# Side-chain changes in a nanobody against a thioesterase

The target was a thioesterase from Actinomycetota: MGELAERMGVLWHVLTPEHSVASMPVEGNRQPVGLLHGGAHVVLAESMGSMAANLHAGQDRLAMGIEINASHSRSVRSGFVIATCDALHLGSTLATHEIVIRDEEGHRLSTVRMTNIIREAR

The starting nanobody, numbered sequentially along its chain, was: QVQLVESGGGMVQPGGSLRLSCAASGFTLSDYSTSWVRRAPGKGPEWVSTIALFMAGINYADSVKGRFTISRDNAKNTLYLQMNSLKPEDTALYYCAAITDQGEKLHWGQGTQVTVSS

Computed backbone of the complex, before any changes:
């Protein structure tokens, strides 16, 4: 996980190349009026998509994010959010993931798609 | 139904030890990422430790590393937290929590109180 994701309280619950689950507290990640910051969803999703793509890429290659988009459809004010990351495409050059972020009851909050380009690590 | 029940809390002097238990019913704990989370008086929830699934492993908050050990007994369907070298700042209501490998819901217990004072 990265330094930013650790500061935001991101925790892994399931980690495989094809599917992962992470959580993040709302506390400490709120925007000024008290809702979970829209950018916090994006950082969580990017961290998950980046990790998944790098697991796919392996030791001698590096996955680098080149595109991320997010649509926020519901707000949350407290508790934890739970994100699932699933591969849409795992290629030799590109990896694409979908990340869905839900509240504790399973209501969808955000939908994110991320693309990584895979390059030689050297 | 899915249920998590914590036990083993109590009062202890600084430097002492306690072992918390979380008995699960209605599901198999080993299929879930299982965590301890604590809430000190007047504060929000603080993550303590997780036994996660697959490559995610076992993790601890920096504030408890070296002092606390999370474990699970699959035969008893029970999660444990061994707490050693307890400090006054460990005083909190301790909850166990579980999340499926599908990430759909977060399940909570009702909590067990730990109080560390002389």
């Amino acid at each position: 996980m990265g330094e930013l994701a650790e500061r935001m309280g991101v925790l892994w619950h399931v980690l495989t190349p094809e599917h992962s689950v992470a959580s993040m507290p709302v506390e400490g990640n709120r925007q000024p009026v008290g809702l979970l910051h829209g950018g916090a969803h994006v950082v969580l999703a990017e961290s998950m998509g980046s990790m998944a793509a790098n697991l796919h890429a392996g030791q001698d290659r590096l996955a680098m994010g080149i595109e991320i988009n997010a649509s926020h459809s519901r707000s949350v004010r407290s508790g934890f959010v739970i994100a699932t990351c699933d591969a849409l495409h795992l290629g030799s050059t590109l990896a694409t993931h979908e990340i869905v972020i839900r509240d504790e009851e399973g209501h969808r909050l955000s939908t994110v798609r991320m693309t990584n380009i895979i390059r030689e690590a050297r | 139904q899915v249920q998590l029940v914590e036990s083993g809390g109590g009062m202890v002097q600084p430097g002492g030890s306690l072992r918390l238990s979380c008995a699960a019913s209605g599901f198999t704990l080993s299929d879930y990422s299982t965590s301890w989370v604590r809430r000190a008086p007047g504060k929000g929830p603080e993550w303590v430790s997780t036994i996660a699934l697959f490559m995610a492993g076992i993790n601890y908050a920096d504030s408890v590393k070296g002092r606390f050990t999370i474990s699970r007994d699959n035969a008893k369907n029970t999660l444990y937290l061994q707490m050693n070298s307890l400090k006054p700042e460990d005083t909190a209501l301790y909850y166990c929590a579980a999340i499926t490998d599908q990430g759909e819901k977060l399940h909570w217990g009702q909590g067990t109180q730990v109080t560390v004072s002389s």

All structures and outcomes came from computing and comparing models, not from measurement.

## The CDR loops and the target's strands

Against the target, the D31S/D101E/L106I variant was predicted to perform better than the start, and it became the running best. Position 31 made no steady contact either way. The longer Glu101 kept a backbone hydrogen bond to target His19 and added packing against target Val14. Ile106 kept its backbone bond to target Glu104 but shifted from target Phe80 to Ile82. Binder Val37 gained contact with that phenylalanine, while binder Ile99 lost the isoleucine. No mutation could be credited alone.

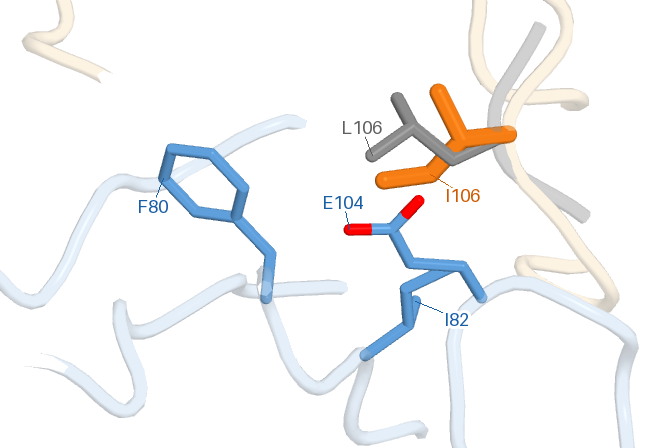
L106I near target Phe80, Ile82 and Glu104, with the old side chain gray, the new one orange and target residues blue. These views use one predicted model apiece and draw its polar contacts as dashes; the description keeps to bonds found in a majority of the models.

M55D was flagged as probably far looser in predicted binding than the running best. Met55 had lain against target Leu15 and Leu55, bonding to the former's backbone, but the variant could not be placed reliably. A carboxylate presumably suited this nonpolar patch poorly.

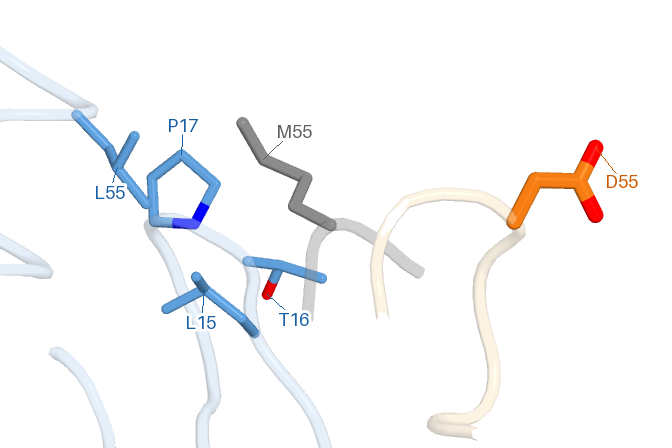
M55D laid onto the earlier pose, with target Leu15, Thr16, Pro17 and Leu55.

With L29I introduced, the predicted verdict was improvement, and the mutation was carried forward. Neither side chain at this CDR1 position touched the target steadily, so contacts did not explain the gain.

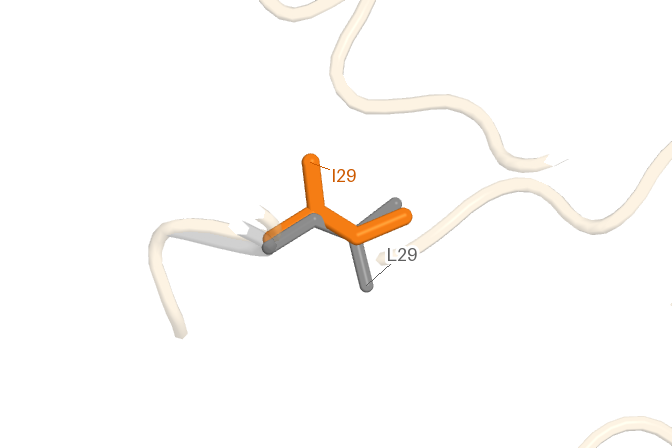
L29I, with no target residue close enough to draw.

## Around CDR3

Binding was modelled for I99Y/G103V/I106M, which hurt it greatly. Ile99 had contacted target His13, Ile106 had met target Ile82 and Glu104, and Gly103 had grazed the strands. The nanobody now sat differently, with all three new side chains around target Met51. The added bulk may not have fitted the original site.

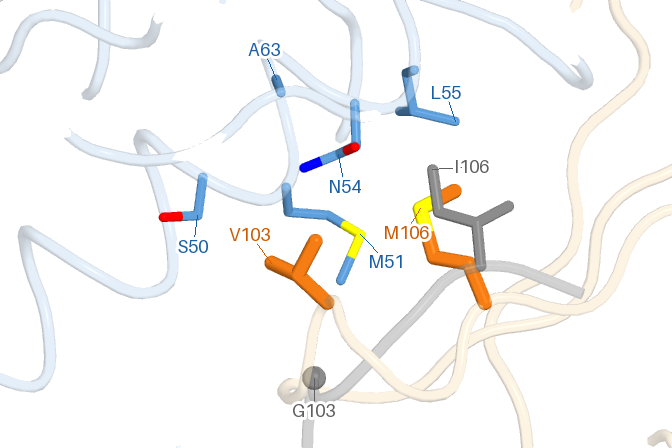
I106M and G103V, with the old binder laid onto the new pose beside target Ser50, Met51, Asn54 and Leu55.

Computed against the running best, S33G/G103A/E104D was strongly negative for binding, and no dependable pose emerged. Binder Gly103 and Glu104 had only brushed the surface, whereas Ser33 had packed against and hydrogen-bonded to target His13. Losing that serine was one plausible cause.

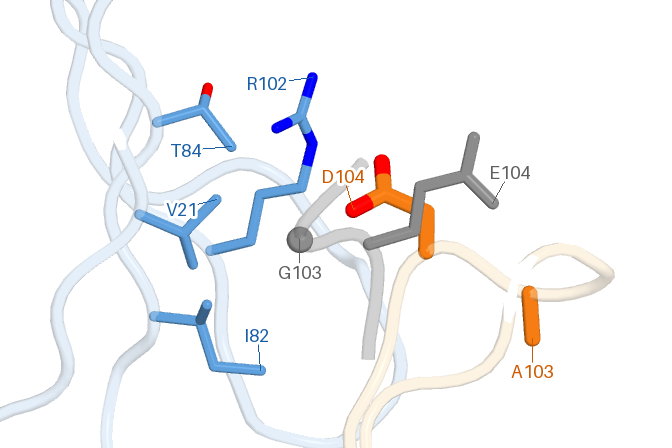
E104D and G103A laid onto the earlier pose, with target Val21, Ile82, Thr84 and Arg102.

After E101R, the binder showed a large loss in predicted affinity, and its placement became uncertain. Glu101 had contacted target Val14 and His19. Aspartate had also fitted here, so arginine's length or positive charge may have been responsible.

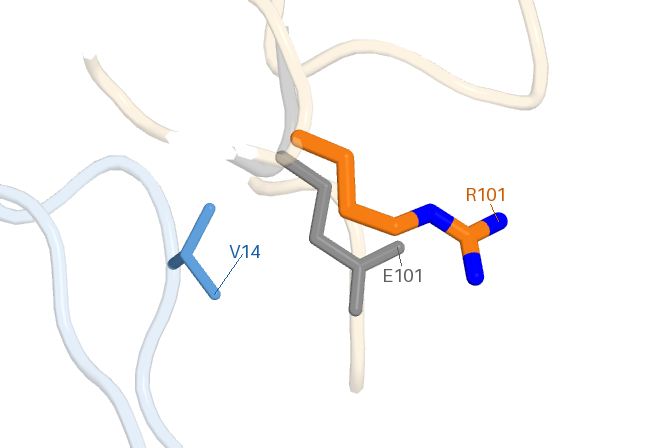
E101R laid onto the earlier pose, with target Val14.

The Q102Y/G103A/K105M variant performed far worse than the running best in prediction, without a trustworthy pose. Gln102 and Gly103 had made only glancing contacts, while Lys105 had rested against target Glu105. Crowding or the loss of a favorable charge could have contributed.

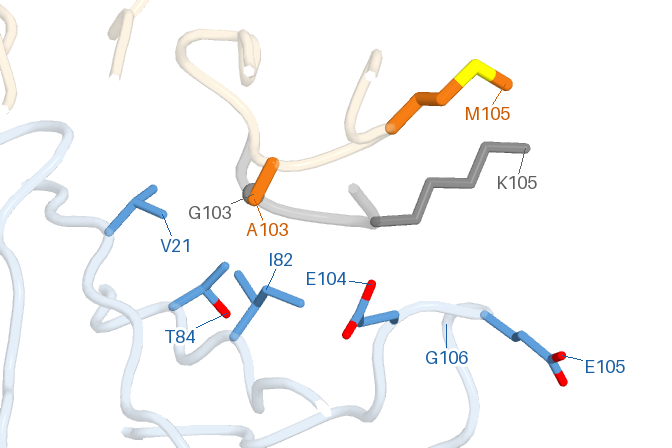
G103A and K105M near target Val21, Ile82, Thr84, Glu104 and Glu105.

The prediction flagged I106Y as probably much looser than the running best. Tyrosine reached target His13, Ser23, Phe80 and Ile82, hydrogen-bonding to the first two, and binder Ile99 regained target Ile82. However, the backbone bond to target Glu104 disappeared, as did binder Val37's contact with target Phe80. The ring's new contacts apparently did not repay those losses.

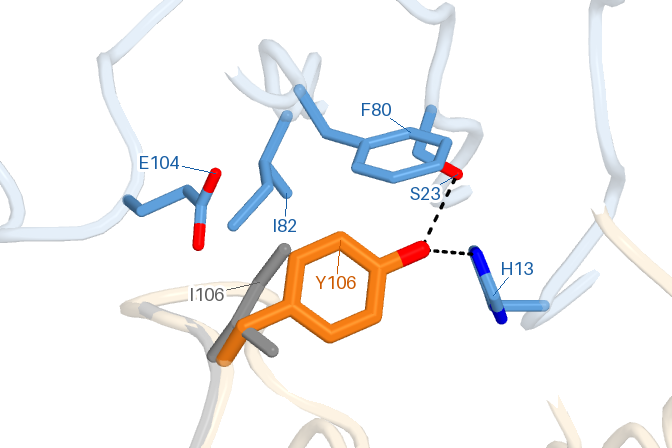
I106Y near target His13, Ser23, Phe80, Ile82 and Glu104.

## The loops along target Trp12 to Leu15

For L53Y, the computed verdict on binding was severe impairment. Tyrosine still lay against target Val14, but leucine's backbone bond to target His13 was gone, and binder Met55 lost both its bond and its packing with target Leu15. The larger ring probably disturbed the pairing of CDR2 with this strand.

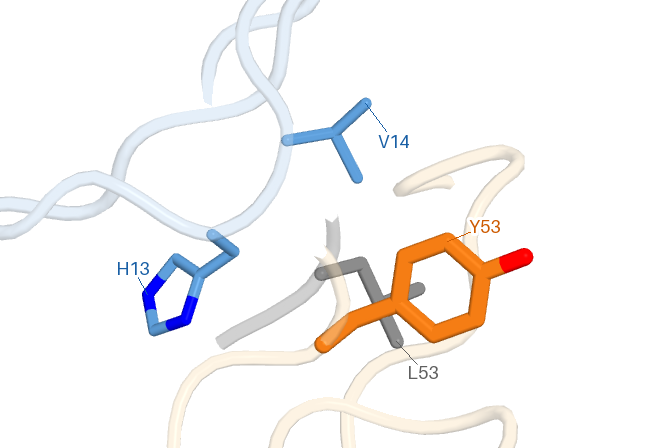
L53Y near target His13 and Val14.

When evaluated, A56G/G57S/Q102S badly hurt predicted binding and left the pose unresolved. Ala56 had packed against target Trp12, Gly57 had lacked steady contacts, and Gln102 had skimmed the surface near target His19. Removing the alanine methyl or shifting the loop's flexible glycine might have unsettled CDR2.

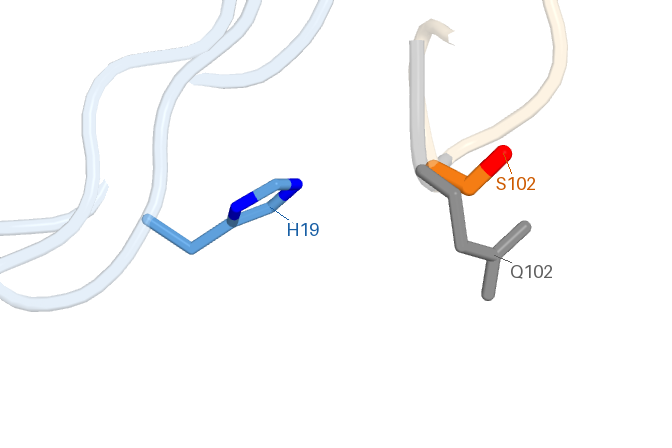
Q102S near target His19.

Computed against the running best, T100S came out positive for binding and was kept. Serine retained the hydroxyl and shed a methyl group, but both residues only grazed target Val14, leaving the gain unexplained by contacts.

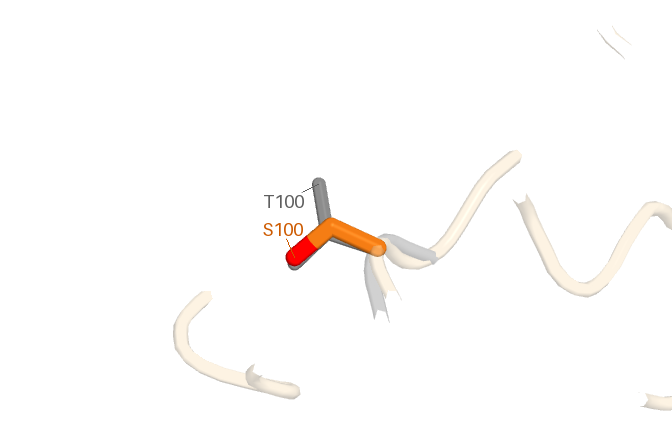
T100S, with no target residue close enough to draw.

After A52K, predicted affinity fell far below that of the running best. Alanine had sat against target His13, whereas lysine met target Trp12. Binder Ala56 lost that tryptophan, and Met55 lost its backbone bond to target Leu15. Despite new contacts from binder Trp47 and Asn59, the site seemed too tight for a long side chain.

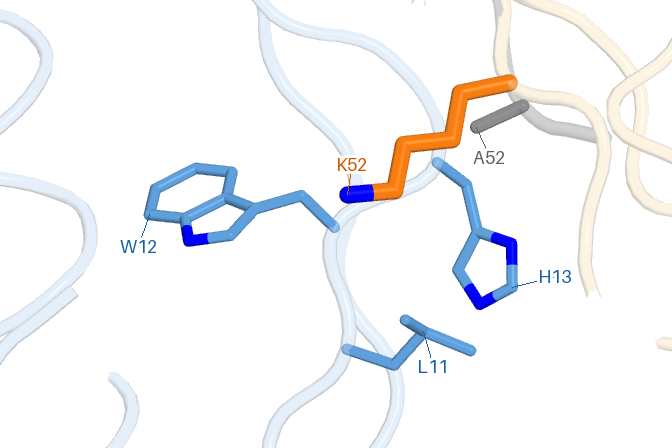
A52K near target Leu11, Trp12 and His13.

Against the target, the I99L variant was expected to perform worse than the running best. Leucine kept the contact with target His13 and added target Val21 and Ile82, so the contacts offered no clear reason for the decline.

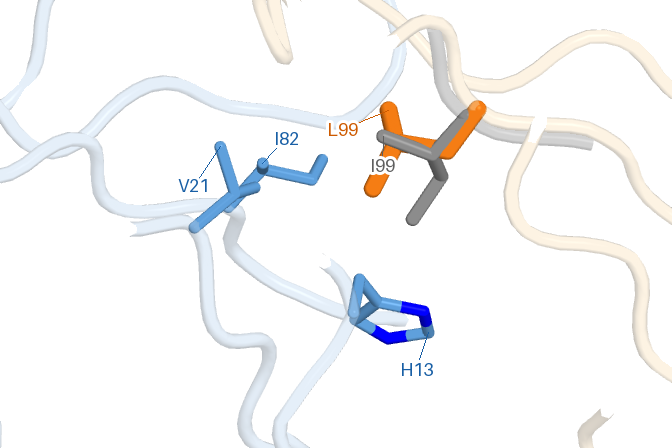
I99L near target His13, Val21 and Ile82.

## The CDR3 and CDR2 backbone contacts

S100I/K105S/I106K was flagged as probably far looser in modelled binding, with no reliable placement. Ser100 had scarcely met the target, but Lys105 had contacted target Glu105, and Ile106 had contacted target Ile82 and Glu104. Putting a charge beside the target's nonpolar Ile82 was one possible cost.

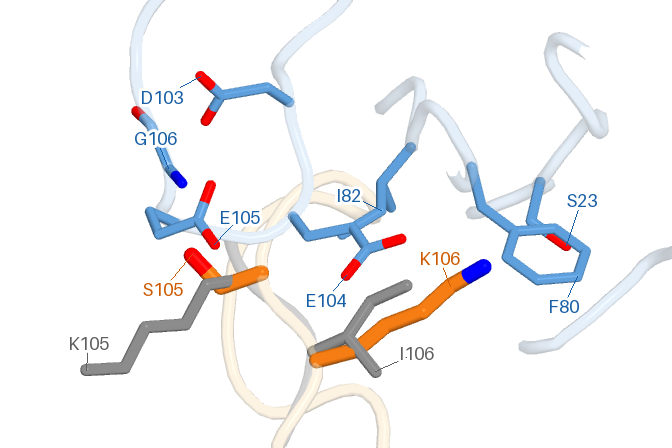
I106K and K105S laid onto the earlier pose, with target Phe80, Ile82, Glu104 and Glu105.

With M55D/A56G/I106L introduced, the predicted verdict was a large impairment. Asp55 kept the backbone bond and packing with target Leu15 but lost target Leu55, and Gly56 gave up target Trp12. Leu106 retained isoleucine's contacts and added target Phe80. The thinner nonpolar packing of CDR2 was the likelier cause, consistent with M55D alone.

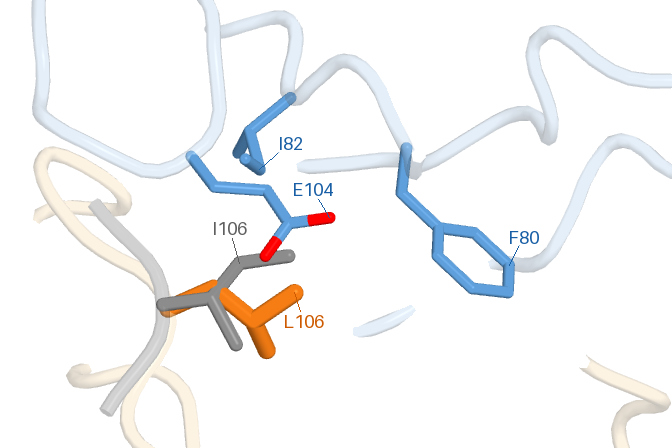
I106L near target Phe80, Ile82 and Glu104.

Binding was computed for S35Y/F54Y/A56N, which hurt it severely. Tyr35 packed against target His13, which serine had only brushed, and Tyr54 preserved phenylalanine's contacts with target Val14 and Thr16. Unlike alanine, the polar Asn56 hardly met target Trp12, and binder Met55 lost its backbone bond to target Leu15, suggesting a poorly seated CDR2.

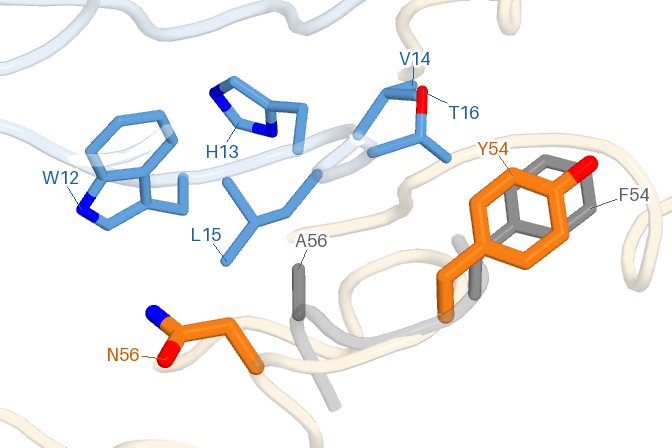
F54Y and A56N beside target Trp12 through Thr16.

Relative to the running best, the computed outcome of M55G/E101S/I106L was strongly negative. Gly55 merely grazed target Leu15, losing methionine's packing and backbone bond. Ser101 kept the bond to target His19 but lost target Val14, while Leu106 traded target Ile82 for Phe80. The shortened side chains probably left nonpolar surface uncovered.

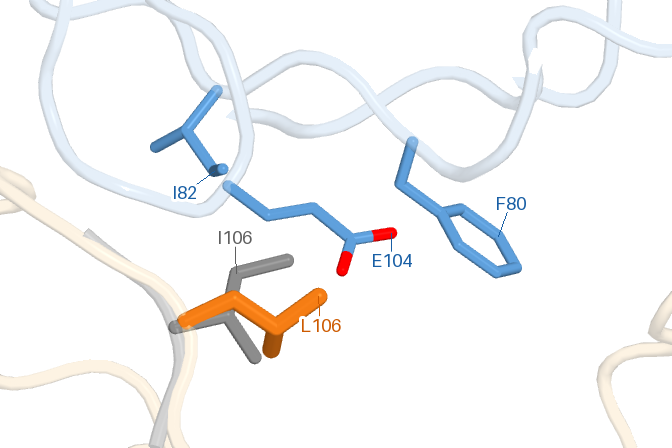
I106L beside target Phe80, Ile82 and Glu104.

After L53T/M55F/K105E, the binder showed a large loss in expected affinity and adopted a different pose. Thr53 and Phe55 lacked the earlier backbone bonds to target His13 and Leu15, and position 105 left target Glu105. Altered CDR2 shape or repulsion between the two glutamates could have driven the move.

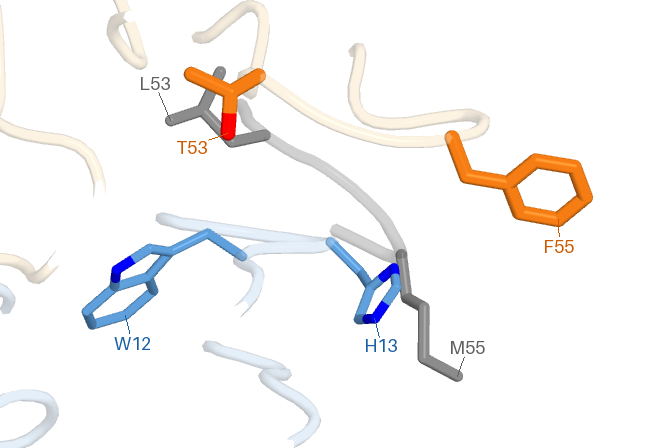
L53T and M55F, with the old binder laid onto the new pose beside target Trp12 and His13.

The A52V variant was predicted to perform far worse than the running best. Valine kept target His13 and reached target Trp12, but binder Ala56 lost that tryptophan. Binder Trp47 gained contacts with target His13 and Phe80. As with lysine, extra bulk appeared to displace the neighboring loop.

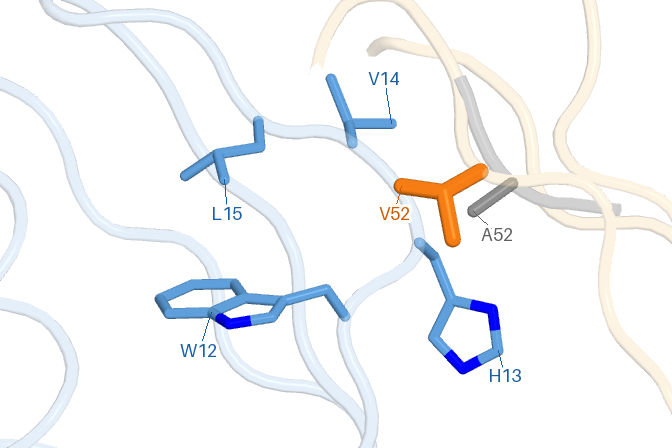
A52V near target Trp12, His13, Val14 and Leu15.

## The whole interface

The overall best design carried L29I/D31S/T100S/D101E/L106I and ranked far above the start, with a confidently predicted interface: QVQLVESGGGMVQPGGSLRLSCAASGFTISSYSTSWVRRAPGKGPEWVSTIALFMAGINYADSVKGRFTISRDNAKNTLYLQMNSLKPEDTALYYCAAISEQGEKIHWGQGTQVTVSS

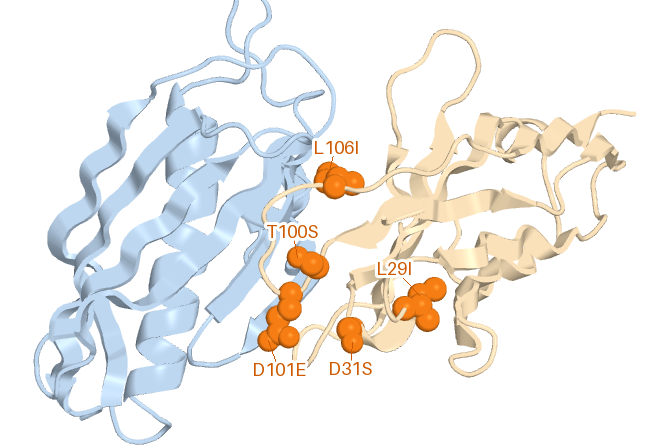
The final complex, with the target pale blue, the binder pale orange and side chains that differ from the start as orange spheres.

The predictions favored a binder whose CDR2 paired with the target's strand, through backbone bonds from Leu53 and Met55 to target His13 and Leu15. Nonpolar side chains accompanied that pairing: Leu53 and Phe54 on target Val14, Met55 on the two target leucines, and small alanines at 52 and 56. Ser33 supplied a hydrogen bond to target His13, against which binder Ile99 also packed.

In CDR3, the preferred design had glutamate at 101, lysine at 105 beside target Glu105, and an aliphatic Ile106 backbone-bonded to target Glu104. Framework Val37, Pro45 and Trp108 covered target Phe80, while binder Trp47 met target Leu11. Ile29 and Ser100 were favored despite little or no contact.

Single mutations argued against more bulk at binder position 52, tyrosine at 53 or 106, aspartate at 55, arginine at 101 and, less strongly, leucine at 99. Variants that added contacts but lost a backbone bond to the target ranked lower.